Substitutions in a minibinder against bacterial 50S ribosomal protein L6

Target sequence: MSRIGKKPIQIPAGVEVKLSGDVVSVKGPLGSLSRAVEGVIVEVNSGVVKVTADEGHANGRAMWGLMRTLIDNMVTGVSTGFSKTLTISGTGYKAEAAGDGKALTLYLGYSKPVEYPLPADVTGAVEDRNLKIVLRSINKESLGDTAAKIRALRPVEPYKGKGVAYLGEKVRRKAGKAGIK

Starting binder sequence: DDMSEEEYLEDLRESLDDALEDIKKNGRDKSWFEEQVDILMKVYADEPDQQEVLREYMEKAEKQ

In silico complex, binder last:
Amino acid sequence: MSRIGKKPIQIPAGVEVKLSGDVVSVKGPLGSLSRAVEGVIVEVNSGVVKVTADEGHANGRAMWGLMRTLIDNMVTGVSTGFSKTLTISGTGYKAEAAGDGKALTLYLGYSKPVEYPLPADVTGAVEDRNLKIVLRSINKESLGDTAAKIRALRPVEPYKGKGVAYLGEKVRRKAGKAGIK
Amino acid sequence: DDMSEEEYLEDLRESLDDALEDIKKNGRDKSWFEEQVDILMKVYADEPDQQEVLREYMEKAEKQ
Repeated sequence: MSRIGKKPIQIPAGVEVKLSGDVVSVKGPLGSLSRAVEGVIVEVNSGVVKVTADEGHANGRAMWGLMRTLIDNMVTGVSTGFSKTLTISGTGYKAEAAGDGKALTLYLGYSKPVEYPLPADVTGAVEDRNLKIVLRSINKESLGDTAAKIRALRPVEPYKGKGVAYLGEKVRRKAGKAGIK
Repeated sequence: DDMSEEEYLEDLRESLDDALEDIKKNGRDKSWFEEQVDILMKVYADEPDQQEVLREYMEKAEKQ
């Protein structure tokens, strides 16, 4: 029995959670999200969302913790939102953000800058002299996917430490074959 | 929050174990499981411990 699935979800002020058929809708100050649910029973009472396994469903136990986690993320997303920060290292490497936050231009050592349009639910800004990219979204899945894809454009390599990493990511370094500098 | 990082990872492993056991025991299609792991990999994109667990279970599913 999932310990995560048992945890009630507290509904913050300004957030409304509604179940209509198999769809959970969450509305808050930052926007709205909806998601189909499967294998669980969702109850909304007295400012709390409870998720329990549908014992008659084939995947009910396995879905319980997942669905609770996803619904909890939706509640947090529409109330306070999520952000992820990427760091850029390397001479000449930097990022620029469009004025509306809907696209990035990444200078990562390729022959041309990388133009990266962001998903509709993700915005981007740059900080720290264009060496930090701050991504924001109410949708934690879109945010995580976008962050991973941008990091993958030039992951930090072990020899010179150049590339894109998550803020606080531990990056292993190697000495080059040519010896000690 | 009442759960430590280690307790959270243990709960994740137990949930994934239960899912794989259900698939094996009842002959269910594992495409649903793989889809859920993919969703979780996006949600936990910058969480190395969760990523390691999720990759481990994706490999287990492929061998099953």

Every structure here is computed, and every statement about binding is inferred from those models rather than measured.

Problem 1. What does K42->T + D46->S do to the starting binder?

Solution. The pair is predicted to be severely deleterious, and the starting design remains the current lead. Binder K42, in helix 2, lies against target E141 and D145, while D46, in the following loop, meets target Y166 and forms a salt bridge with target K84. The variant cannot be placed reliably on the target. Lost charge pairing may be responsible, though neither substitution is tested alone.

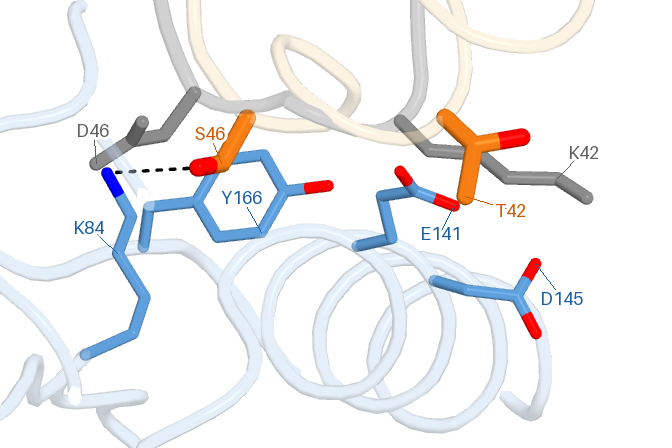
K42->T + D46->S near target K84, E141, D145 and Y166, with old side chains gray, new ones orange and target residues blue. These views use one predicted model apiece and draw its polar contacts as dashes; some don't hold up in repeat predictions, and the text doesn't count them.

Problem 2. How does the binder fare with R28->E + Y44->L?

Solution. It is predicted to bind more weakly, so the pair is dropped. Loop position 28 trades contact with target A58 for a hydrogen bond to target N59. In helix 2, position 44 stops grazing target T69, and neighboring A45 loses its backbone hydrogen bond to target Y166. These losses may outweigh the gain.

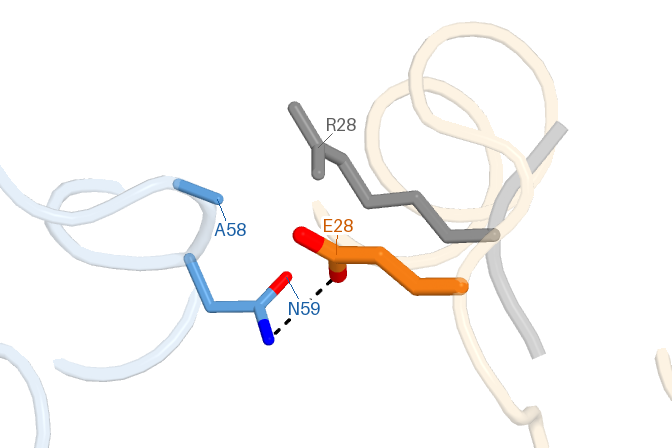
R28->E beside target A58 and N59.

Problem 3. What follows from D11->N + K42->R?

Solution. Affinity is expected to fall sharply, and the current lead stays. Binder D11, in helix 1, hydrogen bonds to target S2 and the backbone of R3 and I4, and pairs with the charge of R3. Asparagine lacks that negative charge, while arginine enlarges position 42. With no dependable model of the complex, either could be the cause.

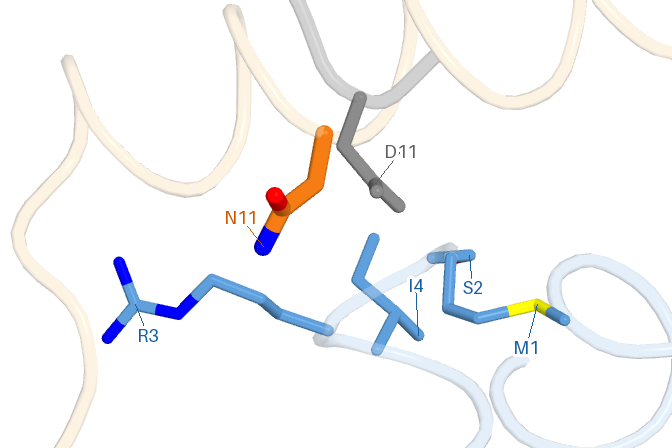
D11->N beside target M1, S2, R3 and I4.

Problem 4. What is the effect of E10->D + D18->E, both in helix 1?

Solution. The pair is predicted to be neutral and is not kept. The shorter acid at 10 gives up its salt bridge with target R3. The longer one at 18, where aspartate only brushed target R61, hydrogen bonds to the backbone of target M1. The effects may cancel, or both may be small.

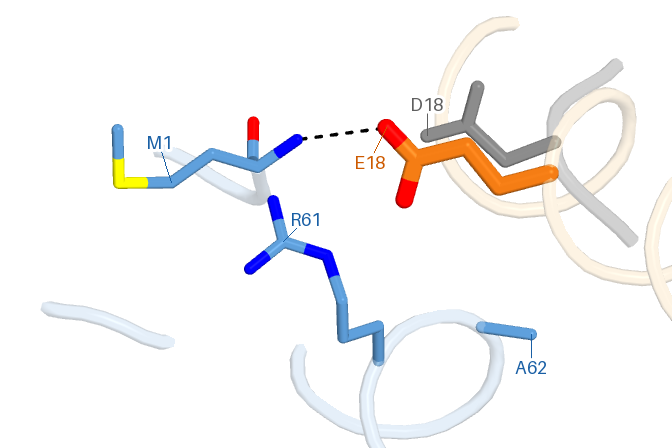
D18->E with target M1, R61 and A62.

Problem 5. How does Q36->L, in helix 2, compare with the current lead?

Solution. It is predicted to be beneficial and becomes the current lead. Glutamine rests against target L66, whereas leucine reaches both L66 and M63. Elsewhere, binder D11 loses some contact with target R3. This lone substitution earns the credit, probably because a nonpolar side chain suits this greasy helical surface better than an amide does.

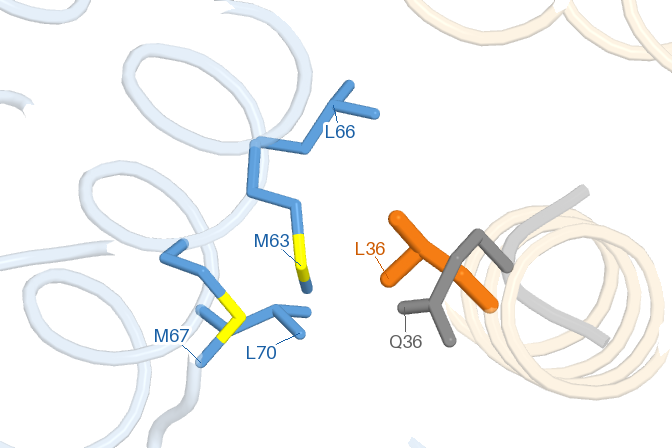
Q36->L facing target M63, L66, M67 and L70.

Problem 6. What happens with M3->A + K42->R?

Solution. The pair is predicted to be very harmful and is discarded. Binder M3, in the opening loop, covers target R3 and I4, which alanine is probably too small to do. The model finds no convincing binding arrangement. The same happened with K42->R in round 3, making arginine suspect, but each time its partner could be responsible.

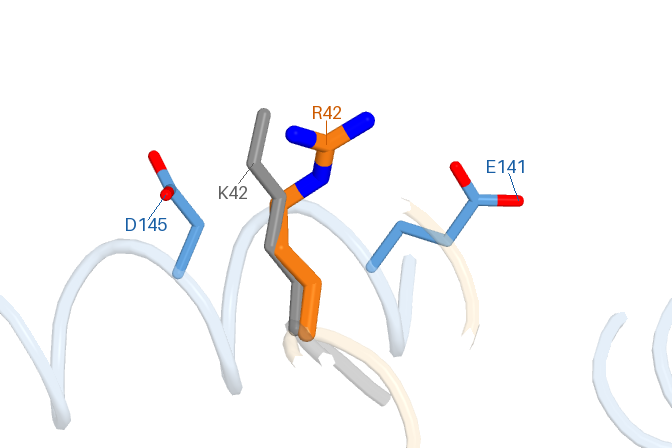
K42->R next to target E141 and D145.

Problem 7. Where does D1->E + L36->R leave the binder?

Solution. It is expected to have reduced affinity, so the current lead stands. Arginine at 36 keeps contact with target L66 and forms a salt bridge with target E38, but leaves target M63 and approaches the like charge of target R35. Position 1 loses its faint contact with target K7. Repulsion and poorer nonpolar contact plausibly outweigh the new bridge.

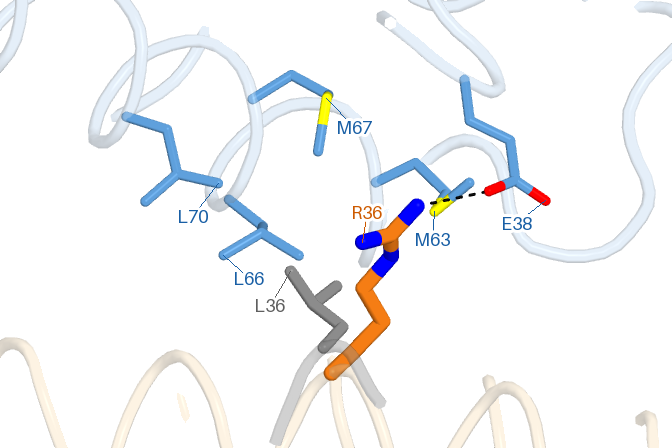
L36->R among target E38, M63, L66, M67 and L70.

Problem 8. What comes of D22->A + E62->A, in helices 1 and 3?

Solution. The pair is predicted to be helpful, and both alanines join L36 in the current lead. Position 22 goes from brushing target A58 and N59 to brushing only N59, and binder position 62 has no lasting contact either way. Binder Y8 gains a hydrogen bond to target K7 and D18 settles against target A62, while R28 and V43 loosen from target A58 and E141, respectively. The substituted residues' own contacts do not explain the gain, although alanine may stabilize the helices.

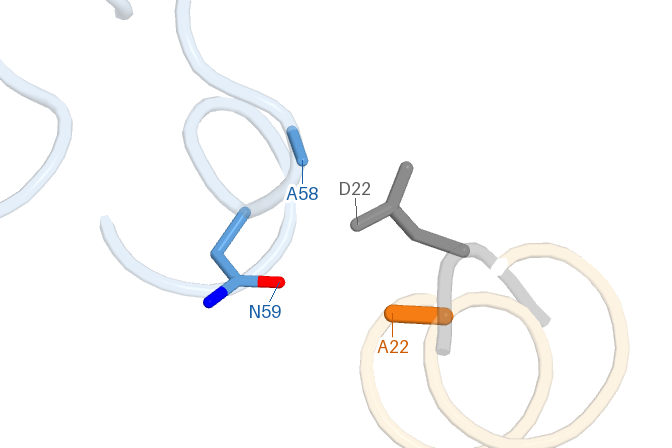
D22->A near target A58 and N59.

Problem 9. Does Y44->L + A45->I change predicted binding?

Solution. The pair is predicted to be harmless but no help, and is left behind. Position 44 again lets go of target T69. Isoleucine at loop position 45 touches target K84, G144 and Y166 but lacks alanine's backbone hydrogen bond to Y166. Binder D46 loosens against target K84 and Y166, while new salt bridges join it to target K140 and binder K42 to target D145. The rearrangement appears to break even.

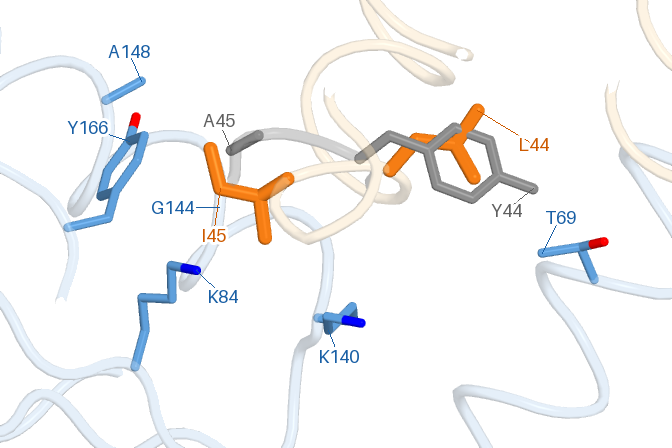
Y44->L + A45->I with target T69, K84, K140, G144, A148 and Y166.

Problem 10. How does S15->I + L36->Y fare?

Solution. Weaker binding is predicted, and neither substitution is kept. In helix 1, serine at 15 skims target A62, whereas isoleucine meets target G65. Tyrosine at 36 contacts target A62 and L66 and hydrogen bonds to the A62 backbone, but abandons target M63. Binder D1 also loses its salt bridge with target K7. Glutamine and arginine at 36 miss M63 too, suggesting that this contact matters.

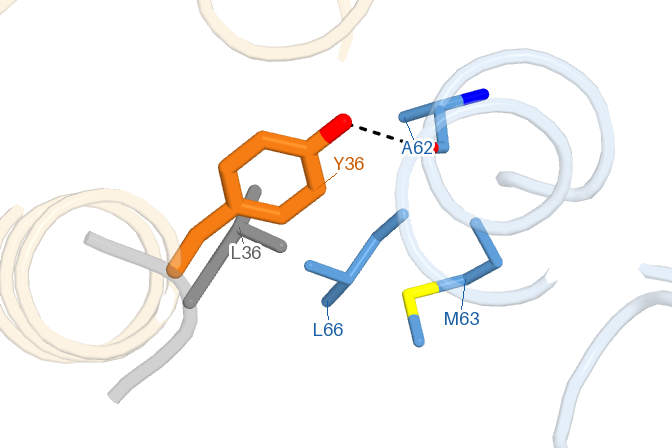
L36->Y against target A62, M63 and L66.

Problem 11. What does V43->S + D46->V do?

Solution. It is expected to reduce affinity greatly, so the current lead is unchanged. At 43, in helix 2, serine sits loosely near target L70, N73, K140 and E141, much as valine does. Valine at 46 still touches target K84 but loses the salt bridge and the contact with target Y166. The binder's A45 hydrogen bond to Y166 also goes, as do its D1 and Y8 links to target K7. Removing the acid is a plausible cause.

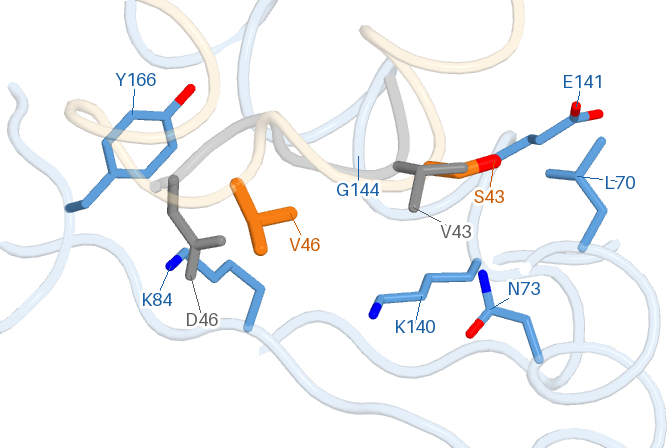
V43->S + D46->V with target L70, N73, K84, K140, E141, G144 and Y166.

Problem 12. What is the result of D1->S, at the binder's N terminus?

Solution. The substitution is predicted to be neutral and is not adopted. A hydrogen bond to target K7 replaces the salt bridge, so a negative charge seems unnecessary here.

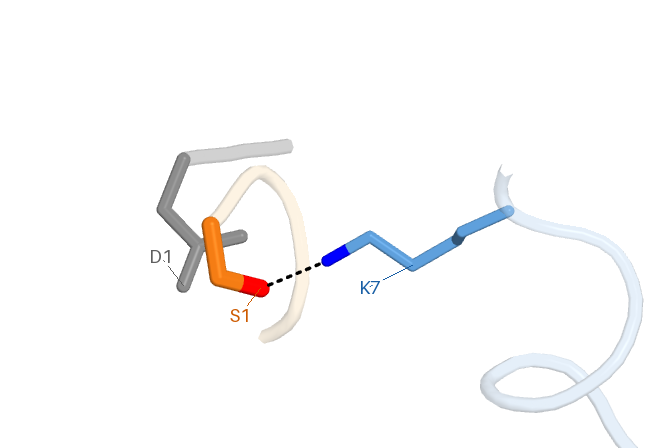
D1->S beside target K7.

Problem 13. How does the binder respond to E21->D + R28->Q?

Solution. Its predicted affinity is about the same, and the current lead stays. Shortening the acid at 21, in helix 1, breaks a salt bridge with target R61, and position 28 loses a glancing contact with target N59. Binder S15 and V43 gain contact with target L66 and E141, respectively. Neither lost interaction looks essential.

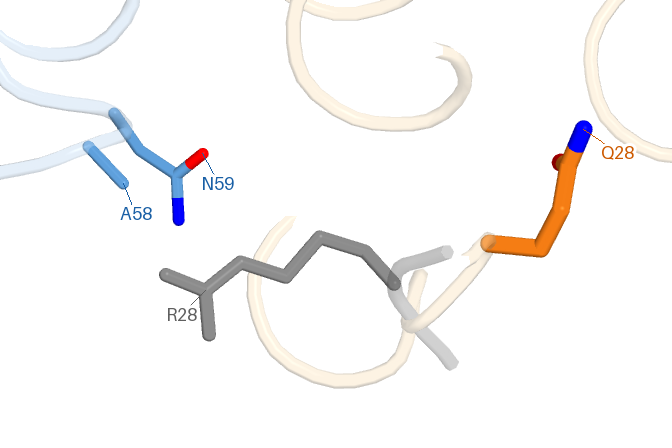
R28->Q near target A58 and N59.

Problem 14. What follows from E7->K + R28->V?

Solution. The pair is predicted to be strongly deleterious and is set aside. Binder E7, in helix 1, forms a salt bridge with target R3, whereas lysine hydrogen bonds to target S2. Binder M3 loses target R3 and I4, and D1 loses its bridge to target K7. Valine at 28 skims target N59 just as arginine does, so the charge reversal is the likelier cause.

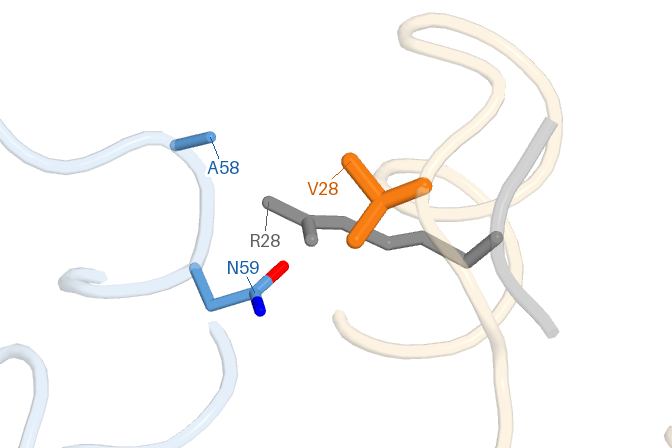
R28->V near target A58 and N59.

Problem 15. What happens with D11->W + D46->Q?

Solution. The variant is predicted to bind far more weakly and is not pursued. Tryptophan at 11 keeps a hydrogen bond to target S2 and spreads over target I4, G5, G65 and T69, but loses the bond to the R3 backbone. Glutamine at 46 still meets target K84 and Y166, without the salt bridge. Binder L36 also slips off target M63. Extra surface contact apparently cannot replace the aspartates, though their shares are unresolved.

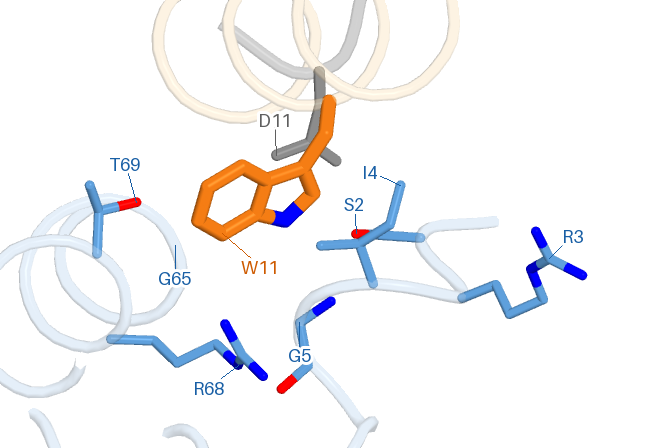
D11->W with target S2, R3, I4, G5, G65, R68 and T69.

Problem 16. What is the effect of A22->V + K42->M?

Solution. The pair is expected to enhance affinity, and both substitutions enter the current lead. Valine sits firmly against target N59, which alanine only grazes. Methionine keeps lysine's contacts with target E141 and D145, and binder W32 gains a hydrogen bond to target E38. Either substitution may drive the gain, but position 42 evidently needs no positive charge. A slender, unbranched chain may be what counts.

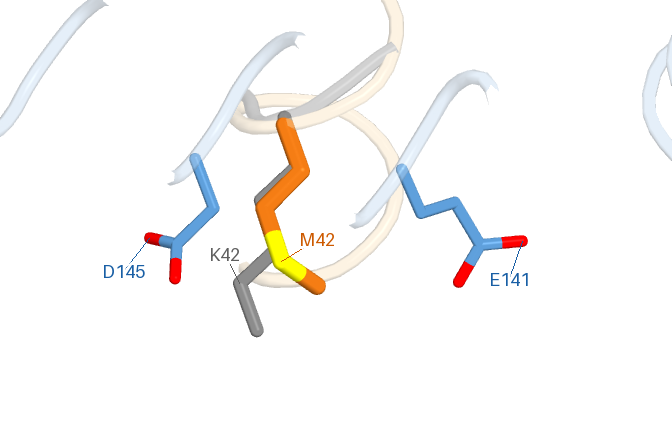
K42->M against target E141 and D145.

Problem 17. How does V43->I + A45->I compare with the current lead?

Solution. It is predicted to be very harmful and is dropped. Isoleucine at 43 presses against target K140 and E141, which valine barely reaches. Isoleucine at 45 touches target K84, G144, A148 and Y166, but loses the backbone hydrogen bond to Y166. Since A45->I is tolerated alongside Y44->L in round 9, crowding from position 43 or from the combination is a possible explanation.

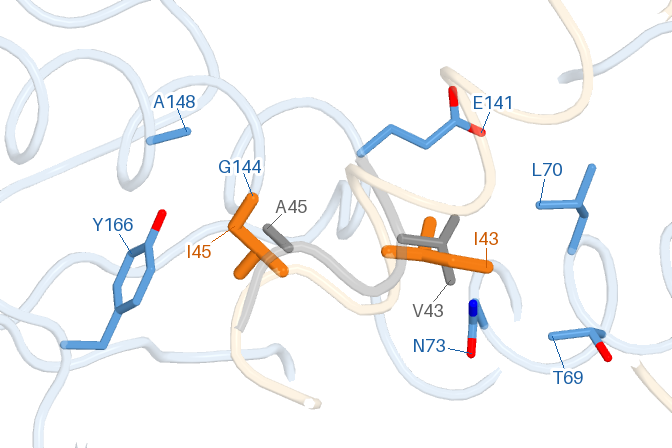
V43->I + A45->I with target T69, L70, N73, E141, G144, A148 and Y166.

The best design overall comes from round 16. Relative to the start it carries D22->V + Q36->L + K42->M + E62->A, and it is predicted to bind far more tightly, with a confidently modelled interface.

Final binder sequence: DDMSEEEYLEDLRESLDDALEVIKKNGRDKSWFEELVDILMMVYADEPDQQEVLREYMEKAAKQ

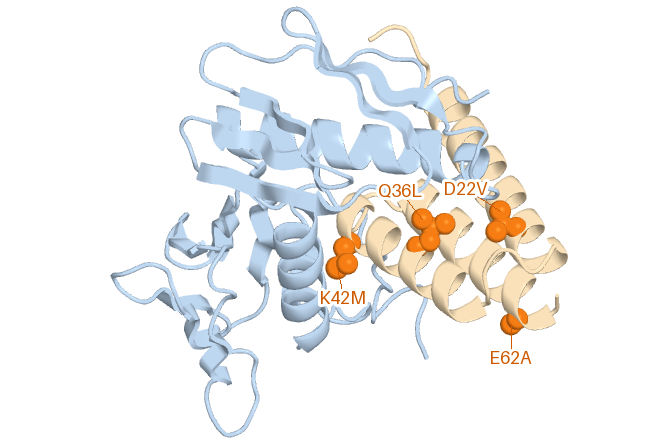
The whole final complex, with the target pale blue, the binder pale orange and side chains that differ from the start as orange spheres.

The predictions favor a nonpolar center flanked by polar anchors. Binder W32, L36, I39 and L40 cover target M63, L66 and L70, and leucine at 36 has the most direct support. At the target's N terminus, the models favor acids at binder positions 7 and 11, with M3 and Y8 against target I4. At the other end they favor aspartate at 46 for target K84, beside a small A45 whose backbone bonds to target Y166. A small nonpolar residue at 22 suits target N59, and methionine at 42 suits target E141 and D145. Binder positions 1, 10 and 21 appear more forgiving.

Most warnings rest on paired substitutions. With that caution, the predictions argue against removing the acids at binder positions 7, 11 and 46, placing arginine or tyrosine at 36, placing threonine or arginine at 42, or enlarging 43 and 45 together.